# A nanobody at the helix and strand edge of a UPF0235 protein

A leucine at the start of a helix is the landmark of this site on UPF0235 protein DRG39_03275, from a Deltaproteobacteria bacterium. Nearby runs the protein's first strand, its backbone available for pairing. Our binder is a nanobody, numbered sequentially along its chain. Every structure and binding outcome here is a computed prediction, with no assay behind it.

Target: MALLRVRVIPKASKQQIIREGDRVKIKLVSPPQDGRANKELKQLLSKRLKIPKSNIKIVSGEHFREKNISIHGLSLEEILERLG

Starting nanobody: QVQLVESGGGSVQAGGSLRLSCAASGSTSSIKIFGWFRQAPGKEREGVAALLRGIFLEYYADSVKGRFTVSLDNAKNTVYLQMNSLKPEDTALYYCAAAPRVRGSGRLVSDYDYWGQGTQVTVSA

Modelled complex:
């Protein structure tokens, strides 16, 4: 099981995945309310990593901008390559 | 060259906690990934956790997920393995490993170039 920590920025003008320093920032268009940003987060990661959404789970920080994401079905090397 | 020295092993009762340390020295700036392995008597050495330097991306074996946490203190060049809710099955010699590039999920012995000598963890019922 791979574990990725991200910082989510909701209500952005466009979706982005940014590697900045020692963190991954993910800009989402959706607001944070009613789980909308969390749903968009999983959809974006599923598309970027080319894996099913069911292989992506928010394991901590569901209501916070700092989140831990479990990823199944890829190696650490593959995740690094696809996050680019 | 990189040298790795583990410490923090010992004996604990089931349900207890231990924190292992792995002090890295030498050409440590080249290291991209650290790993923790364990070898129980009569078993092959297995990967339990890995941590990438410079990004918060980690790997955990299913047998330890939710109980073990790997972390890095860059200022001290020291990698830690926090082991909680220990079970007798966790009894093993624990090794620290490091490599200058990421291979797979960092769970195989062949994924690493540098190794420590190991520290014993014993969990009694």

That leucine is target L76, and nanobody L52, L57, Y59 and V102 gather around it. Nanobody F56, E58 and Y60 form backbone hydrogen bonds with target R5, L3 and M1, respectively. From CDR3, G104 and S105 hydrogen-bond to the start of the helix.

Mutations are always in the nanobody. Each variant is built on and compared with the reference, the best design so far, beginning with the starting sequence.

## CDR2 and the CDR3 helix contact

The mutation I55F leaves predicted binding about the same. In CDR2, isoleucine rests against target V24, whereas phenylalanine lies against target D22 and its backbone bonds to target R5. Nanobody F56 takes over the V24 contact, while L52 loses target L76. Gains and losses seem to cancel, and the reference stays.

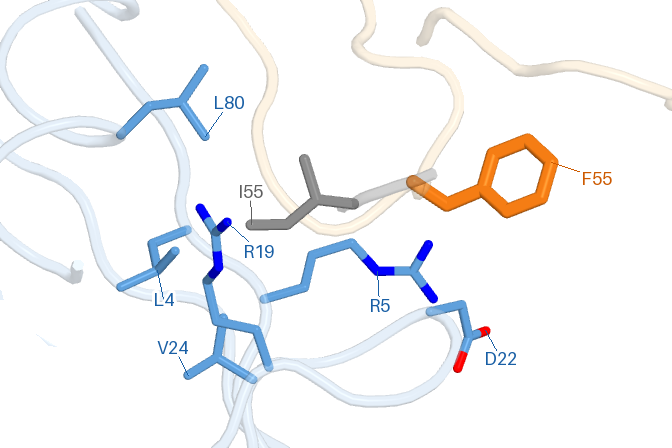
I55F near target R5, D22 and V24, with the old side chain gray, the new one orange and target residues blue. These views use one predicted model apiece and draw its polar contacts as dashes; the text follows the consensus of the predictions, so the two can differ.

With I33M+S105H, the reference remains the better predicted binder. I33 in CDR1 only grazes target L76, and methionine finds no lasting contact. Histidine at 105 still touches target S75 but loses serine's hydrogen bond to the L76 backbone. That loss is a plausible cause, though the mutations are not separated.

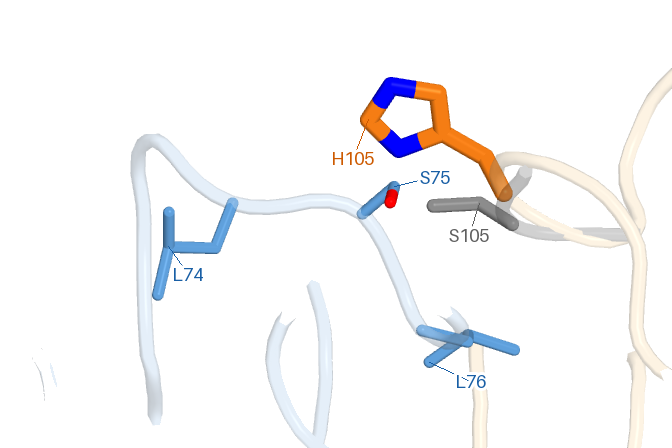
S105H beside target L74, S75 and L76.

Consider G54S+G104L: predicted affinity falls sharply. G54 sits lightly against target G21, D22 and R23, while G104 bonds through its backbone to target L76 and E77. The model cannot place this variant reliably. Either glycine may offer a close fit or backbone shape that a side chain spoils.

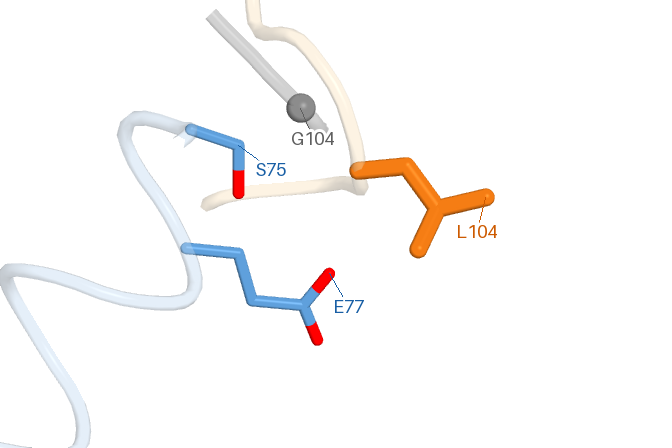
G104L near target S75 and E77.

Making E58L+R103E brings a steep decline in predicted binding. E58 pairs with the backbone of target L3, and R103 brushes target E77. No dependable complex emerges. Glutamate at 103 could repel E77, or leucine could disturb the strand pairing.

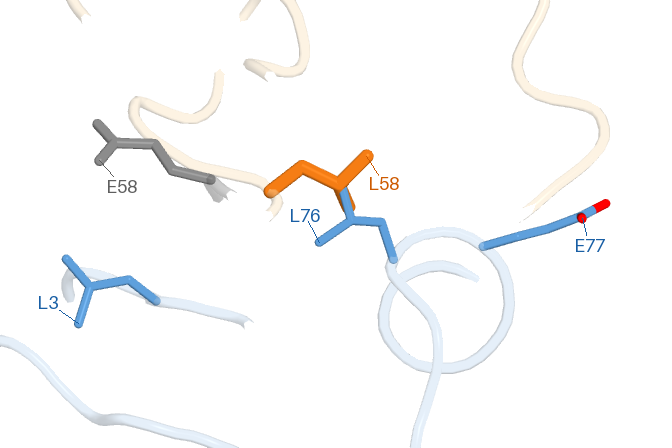
E58L laid onto the reference's pose, with target L3, L76 and E77.

With Y59L+V102D, the reference is predicted to bind far better. Leucine at 59 keeps target L76 but trades M1 for A2. Valine at 102 lies against target L76 and E77, whereas aspartate touches L80 and forms a salt bridge with target R19. Meanwhile, nanobody G104 and S105 lose their bonds to the L76 backbone. The salt bridge apparently cannot pay for the loosened hold on the helix.

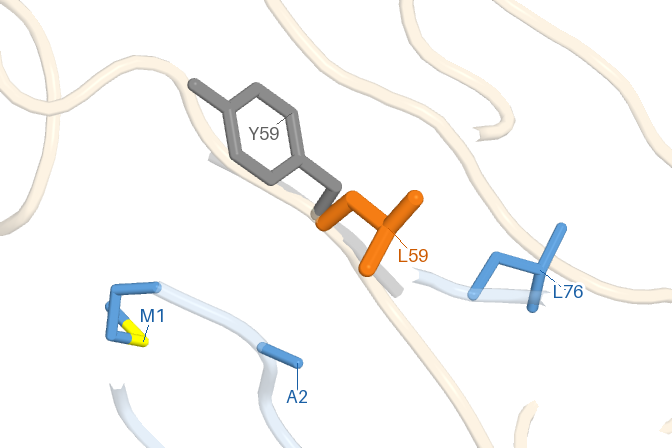
Y59L with target M1, A2 and L76.

Take R103Y: modelled affinity drops a long way. Both side chains only skim target E77, but nanobody S105 loses target S75 and its bond to L76, and Y59 loses target M1. New CDR2 contacts with target R19 and D22 do not compensate. Arginine may help position CDR3, perhaps through attraction to the acidic E77.

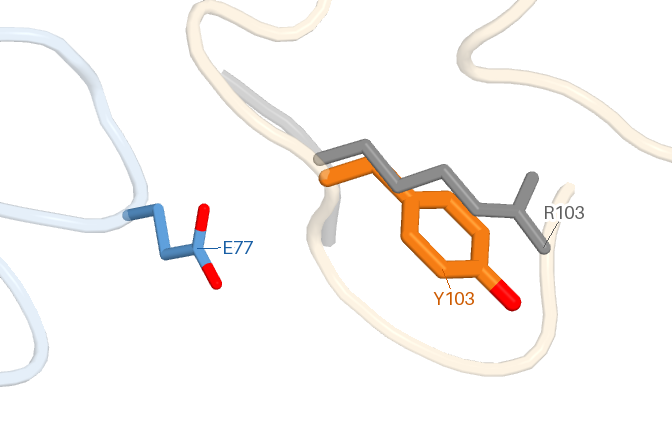
R103Y near target E77.

The pair G54K+S105K causes a large decline in predicted binding. Long, charged side chains replace a glycine near target D22 and the serine bonded to target L76, and the model finds no convincing placement. Crowding at either position could be responsible.

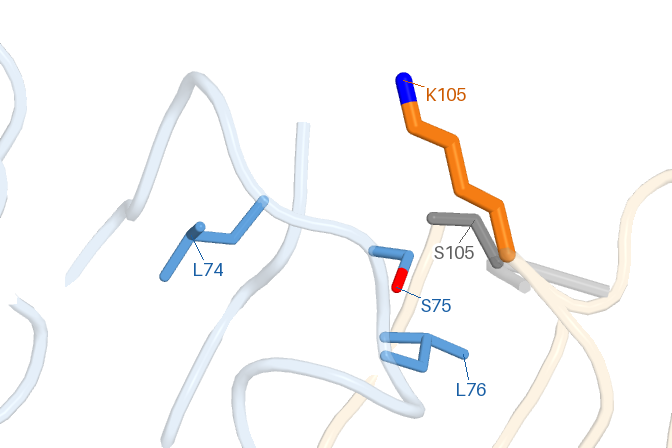
S105K beside target L74, S75 and L76.

With S105V alone, the reference is by far the better predicted binder. The complex becomes too uncertain to read contacts from. Valine is branched and lacks serine's hydroxyl, so the spot beside target S75 and L76 probably needs a small hydrogen-bonding group. That also fits the histidine and lysine variants.

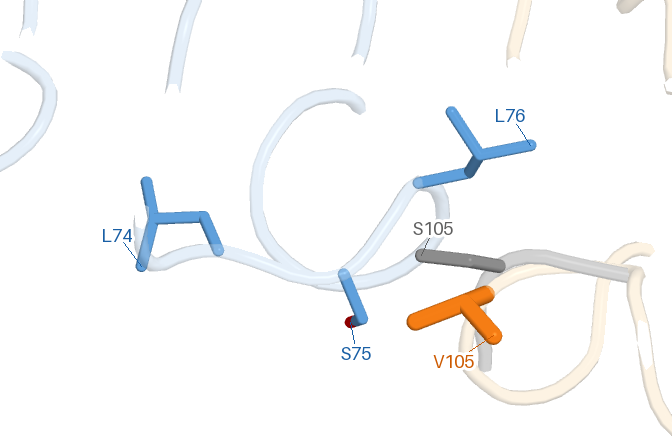
S105V beside target L74, S75 and L76.

Consider V102G+G104T: expected affinity is much lower, and the binding arrangement is unresolved. The variant removes valine's hydrophobic contact with target L76 and adds a branched side chain where glycine approaches the helix backbone. Either could undermine CDR3.

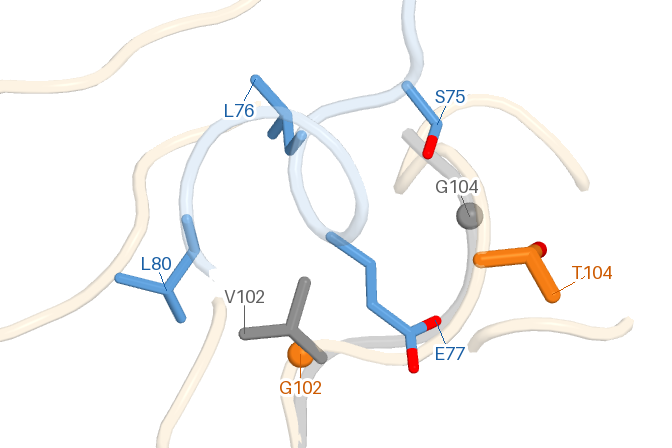
V102G+G104T with target S75, L76, E77 and L80.

## The paired strand and the CDR2 turn

The mutation E58S improves predicted binding and becomes the reference. Serine keeps the backbone bond to target L3, but its neighbors shift. Nanobody F56 gives up side-chain contact with target R5 and settles against V24 and L80, while L52 loses target L76 and I55 loses V24. A small, neutral residue may let CDR2 seat its phenylalanine on more hydrophobic surface.

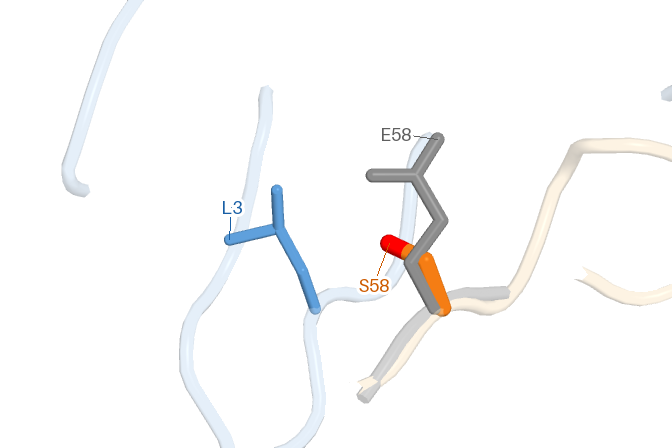
E58S beside target L3.

With G54S+I55Q, the new reference is predicted to bind far better. In that reference, I55 lies against target D22 and G54 just reaches it. The variant has no trustworthy placement, and this comparison alone cannot say which mutation is responsible.

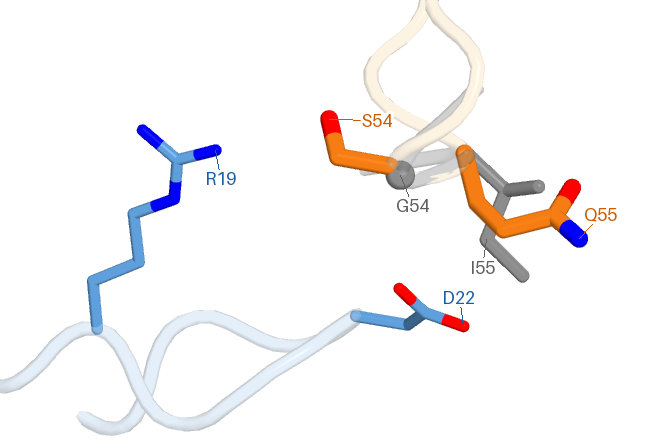
G54S+I55Q laid onto the reference's pose, with target R19 and D22.

Take I55Q alone: predicted affinity rises, and this variant becomes the reference. Glutamine gives up the contact with target D22 and makes no lasting replacement, so contacts do not explain the gain. A polar residue may simply suit this charged neighborhood. The result also points to G54S as the damaging half of the previous pair, suggesting that the turn needs glycine.

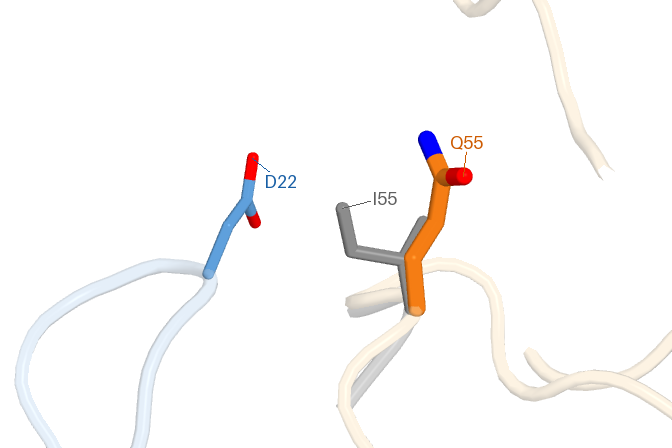
I55Q near target D22.

Making S58L produces a steep decline in predicted binding. Where serine pairs with target L3, leucine leaves the model without a reliable complex. Although the bond belongs to the backbone, a bulky side chain probably interferes with how the strand settles.

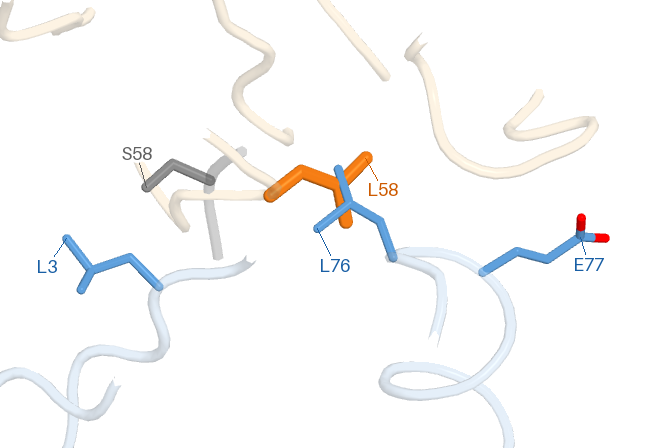
S58L laid onto the reference's pose, with target L3, L76 and E77.

## The far end of CDR3

With D111H+D113K, the reference is outperformed in predicted binding, and both mutations carry forward. Neither position holds a contact with the target before or after. Removing two negative charges and adding a positive one might alter the loop's shape or its long-range attraction to the target, but the contacts offer no explanation, and neither mutation can be credited alone.

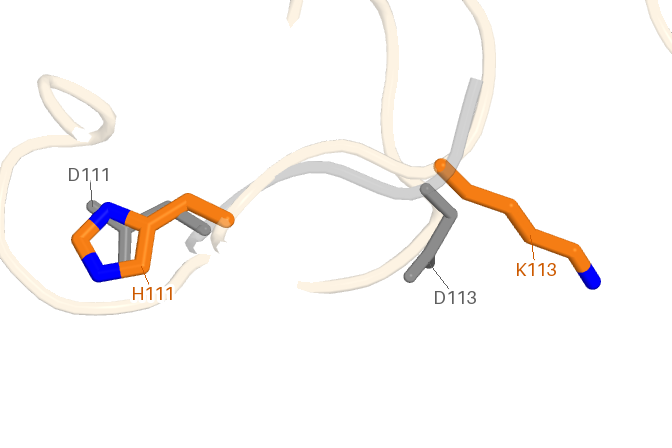
D111H+D113K, with no target residue close enough to be drawn.

## The strand and hydrophobic face of CDR2

Consider the reversion S58E: predicted affinity is greatly lowered. Serine's backbone bond to target L3 disappears, and glutamate has no stable contact. The starting design makes that bond with glutamate, so the surrounding mutations seem to affect how well it is tolerated.

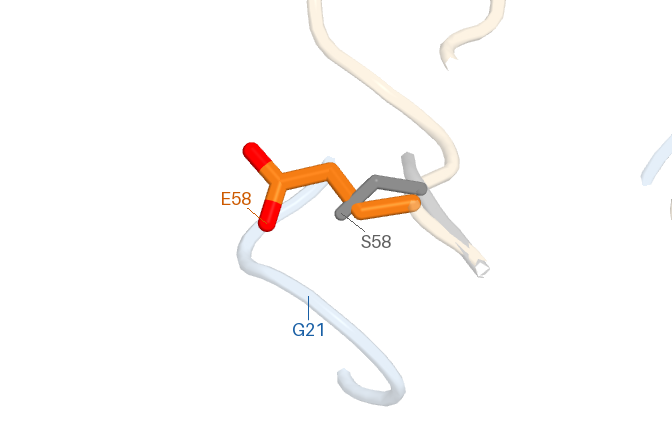
S58E near target G21, with the reference laid onto the variant's pose.

The mutation A50F brings a large decline in predicted binding. Alanine sits just within reach of target L76, and with phenylalanine the model cannot settle on a complex. The ring probably overfills a space already surrounded by nanobody side chains.

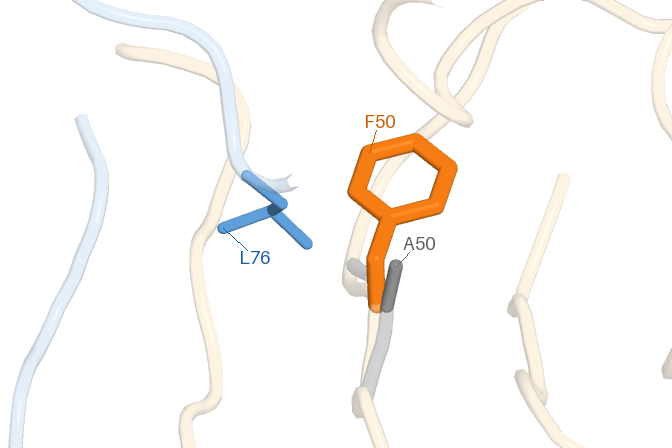
A50F laid onto the reference's pose, with target L76.

With L52Q, the reference is much the stronger predicted binder. Leucine rests against target L80, while the glutamine variant has no credible placement. A polar amide is likely a poor partner for this hydrophobic face of the helix.

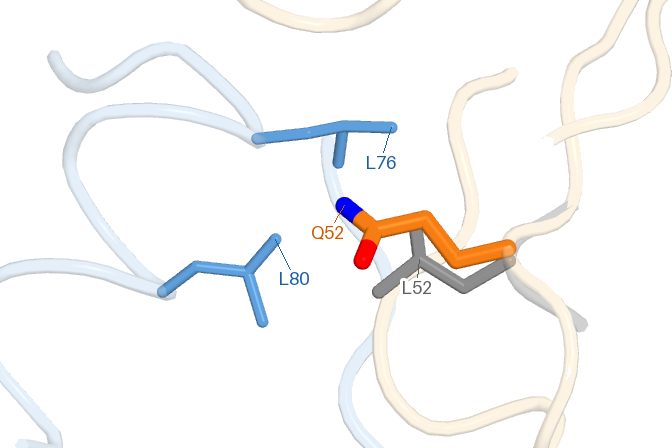
L52Q laid onto the reference's pose, with target L76 and L80.

Take S58D: expected affinity falls sharply. The pairing with target L3 gives way to an uncertain complex. Aspartate is short, so size alone seems insufficient to explain this position. Together with leucine and glutamate, it suggests a need for something both small and uncharged.

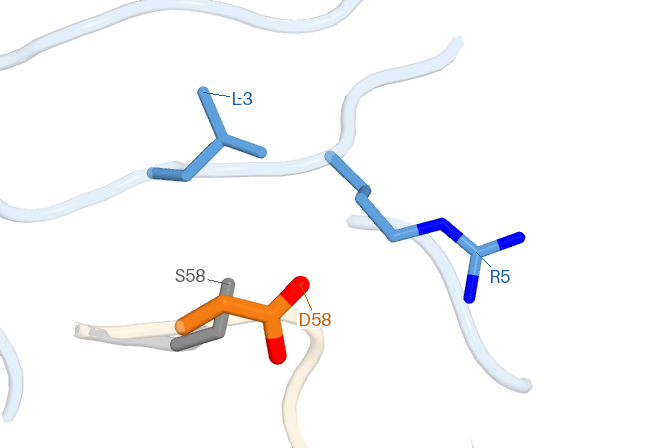
S58D laid onto the reference's pose, with target L3 and R5.

## What this target wants

The best design carries I55Q+E58S+D111H+D113K. It is predicted to bind far better than the starting nanobody, and its interface is modelled with confidence.

Final nanobody: QVQLVESGGGSVQAGGSLRLSCAASGSTSSIKIFGWFRQAPGKEREGVAALLRGQFLSYYADSVKGRFTVSLDNAKNTVYLQMNSLKPEDTALYYCAAAPRVRGSGRLVSHYKYWGQGTQVTVSA

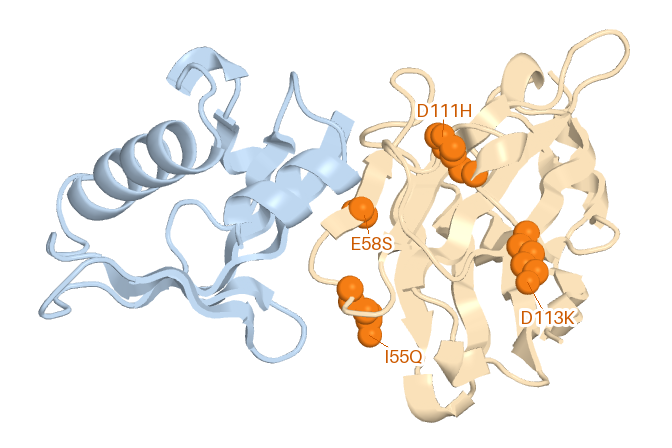
The final complex, with the target pale blue, the nanobody pale orange and side chains that differ from the start as orange spheres.

The predictions favor a binder that pairs with the target's first strand while covering its helix. Nanobody positions 56, 58 and 60 supply backbone bonds to target R5, L3 and M1, and serine is the best residue tried at 58. Hydrophobic L52, F56, L57, Y59 and V102 cover the patch formed by target L76, I79 and L80, although only L52 is tested alone. At the start of the helix, the predictions favor keeping G104 for its close backbone approach, S105 for its hydrogen bond and R103 between the contact residues.

Around that core, they favor glycine at nanobody position 54, glutamine at 55 and the H111 and K113 pair. They disfavor bulk at 50, a polar replacement at 52, bulk or negative charge at 58, and new contacts that come at the expense of the hydrogen bonds to the helix.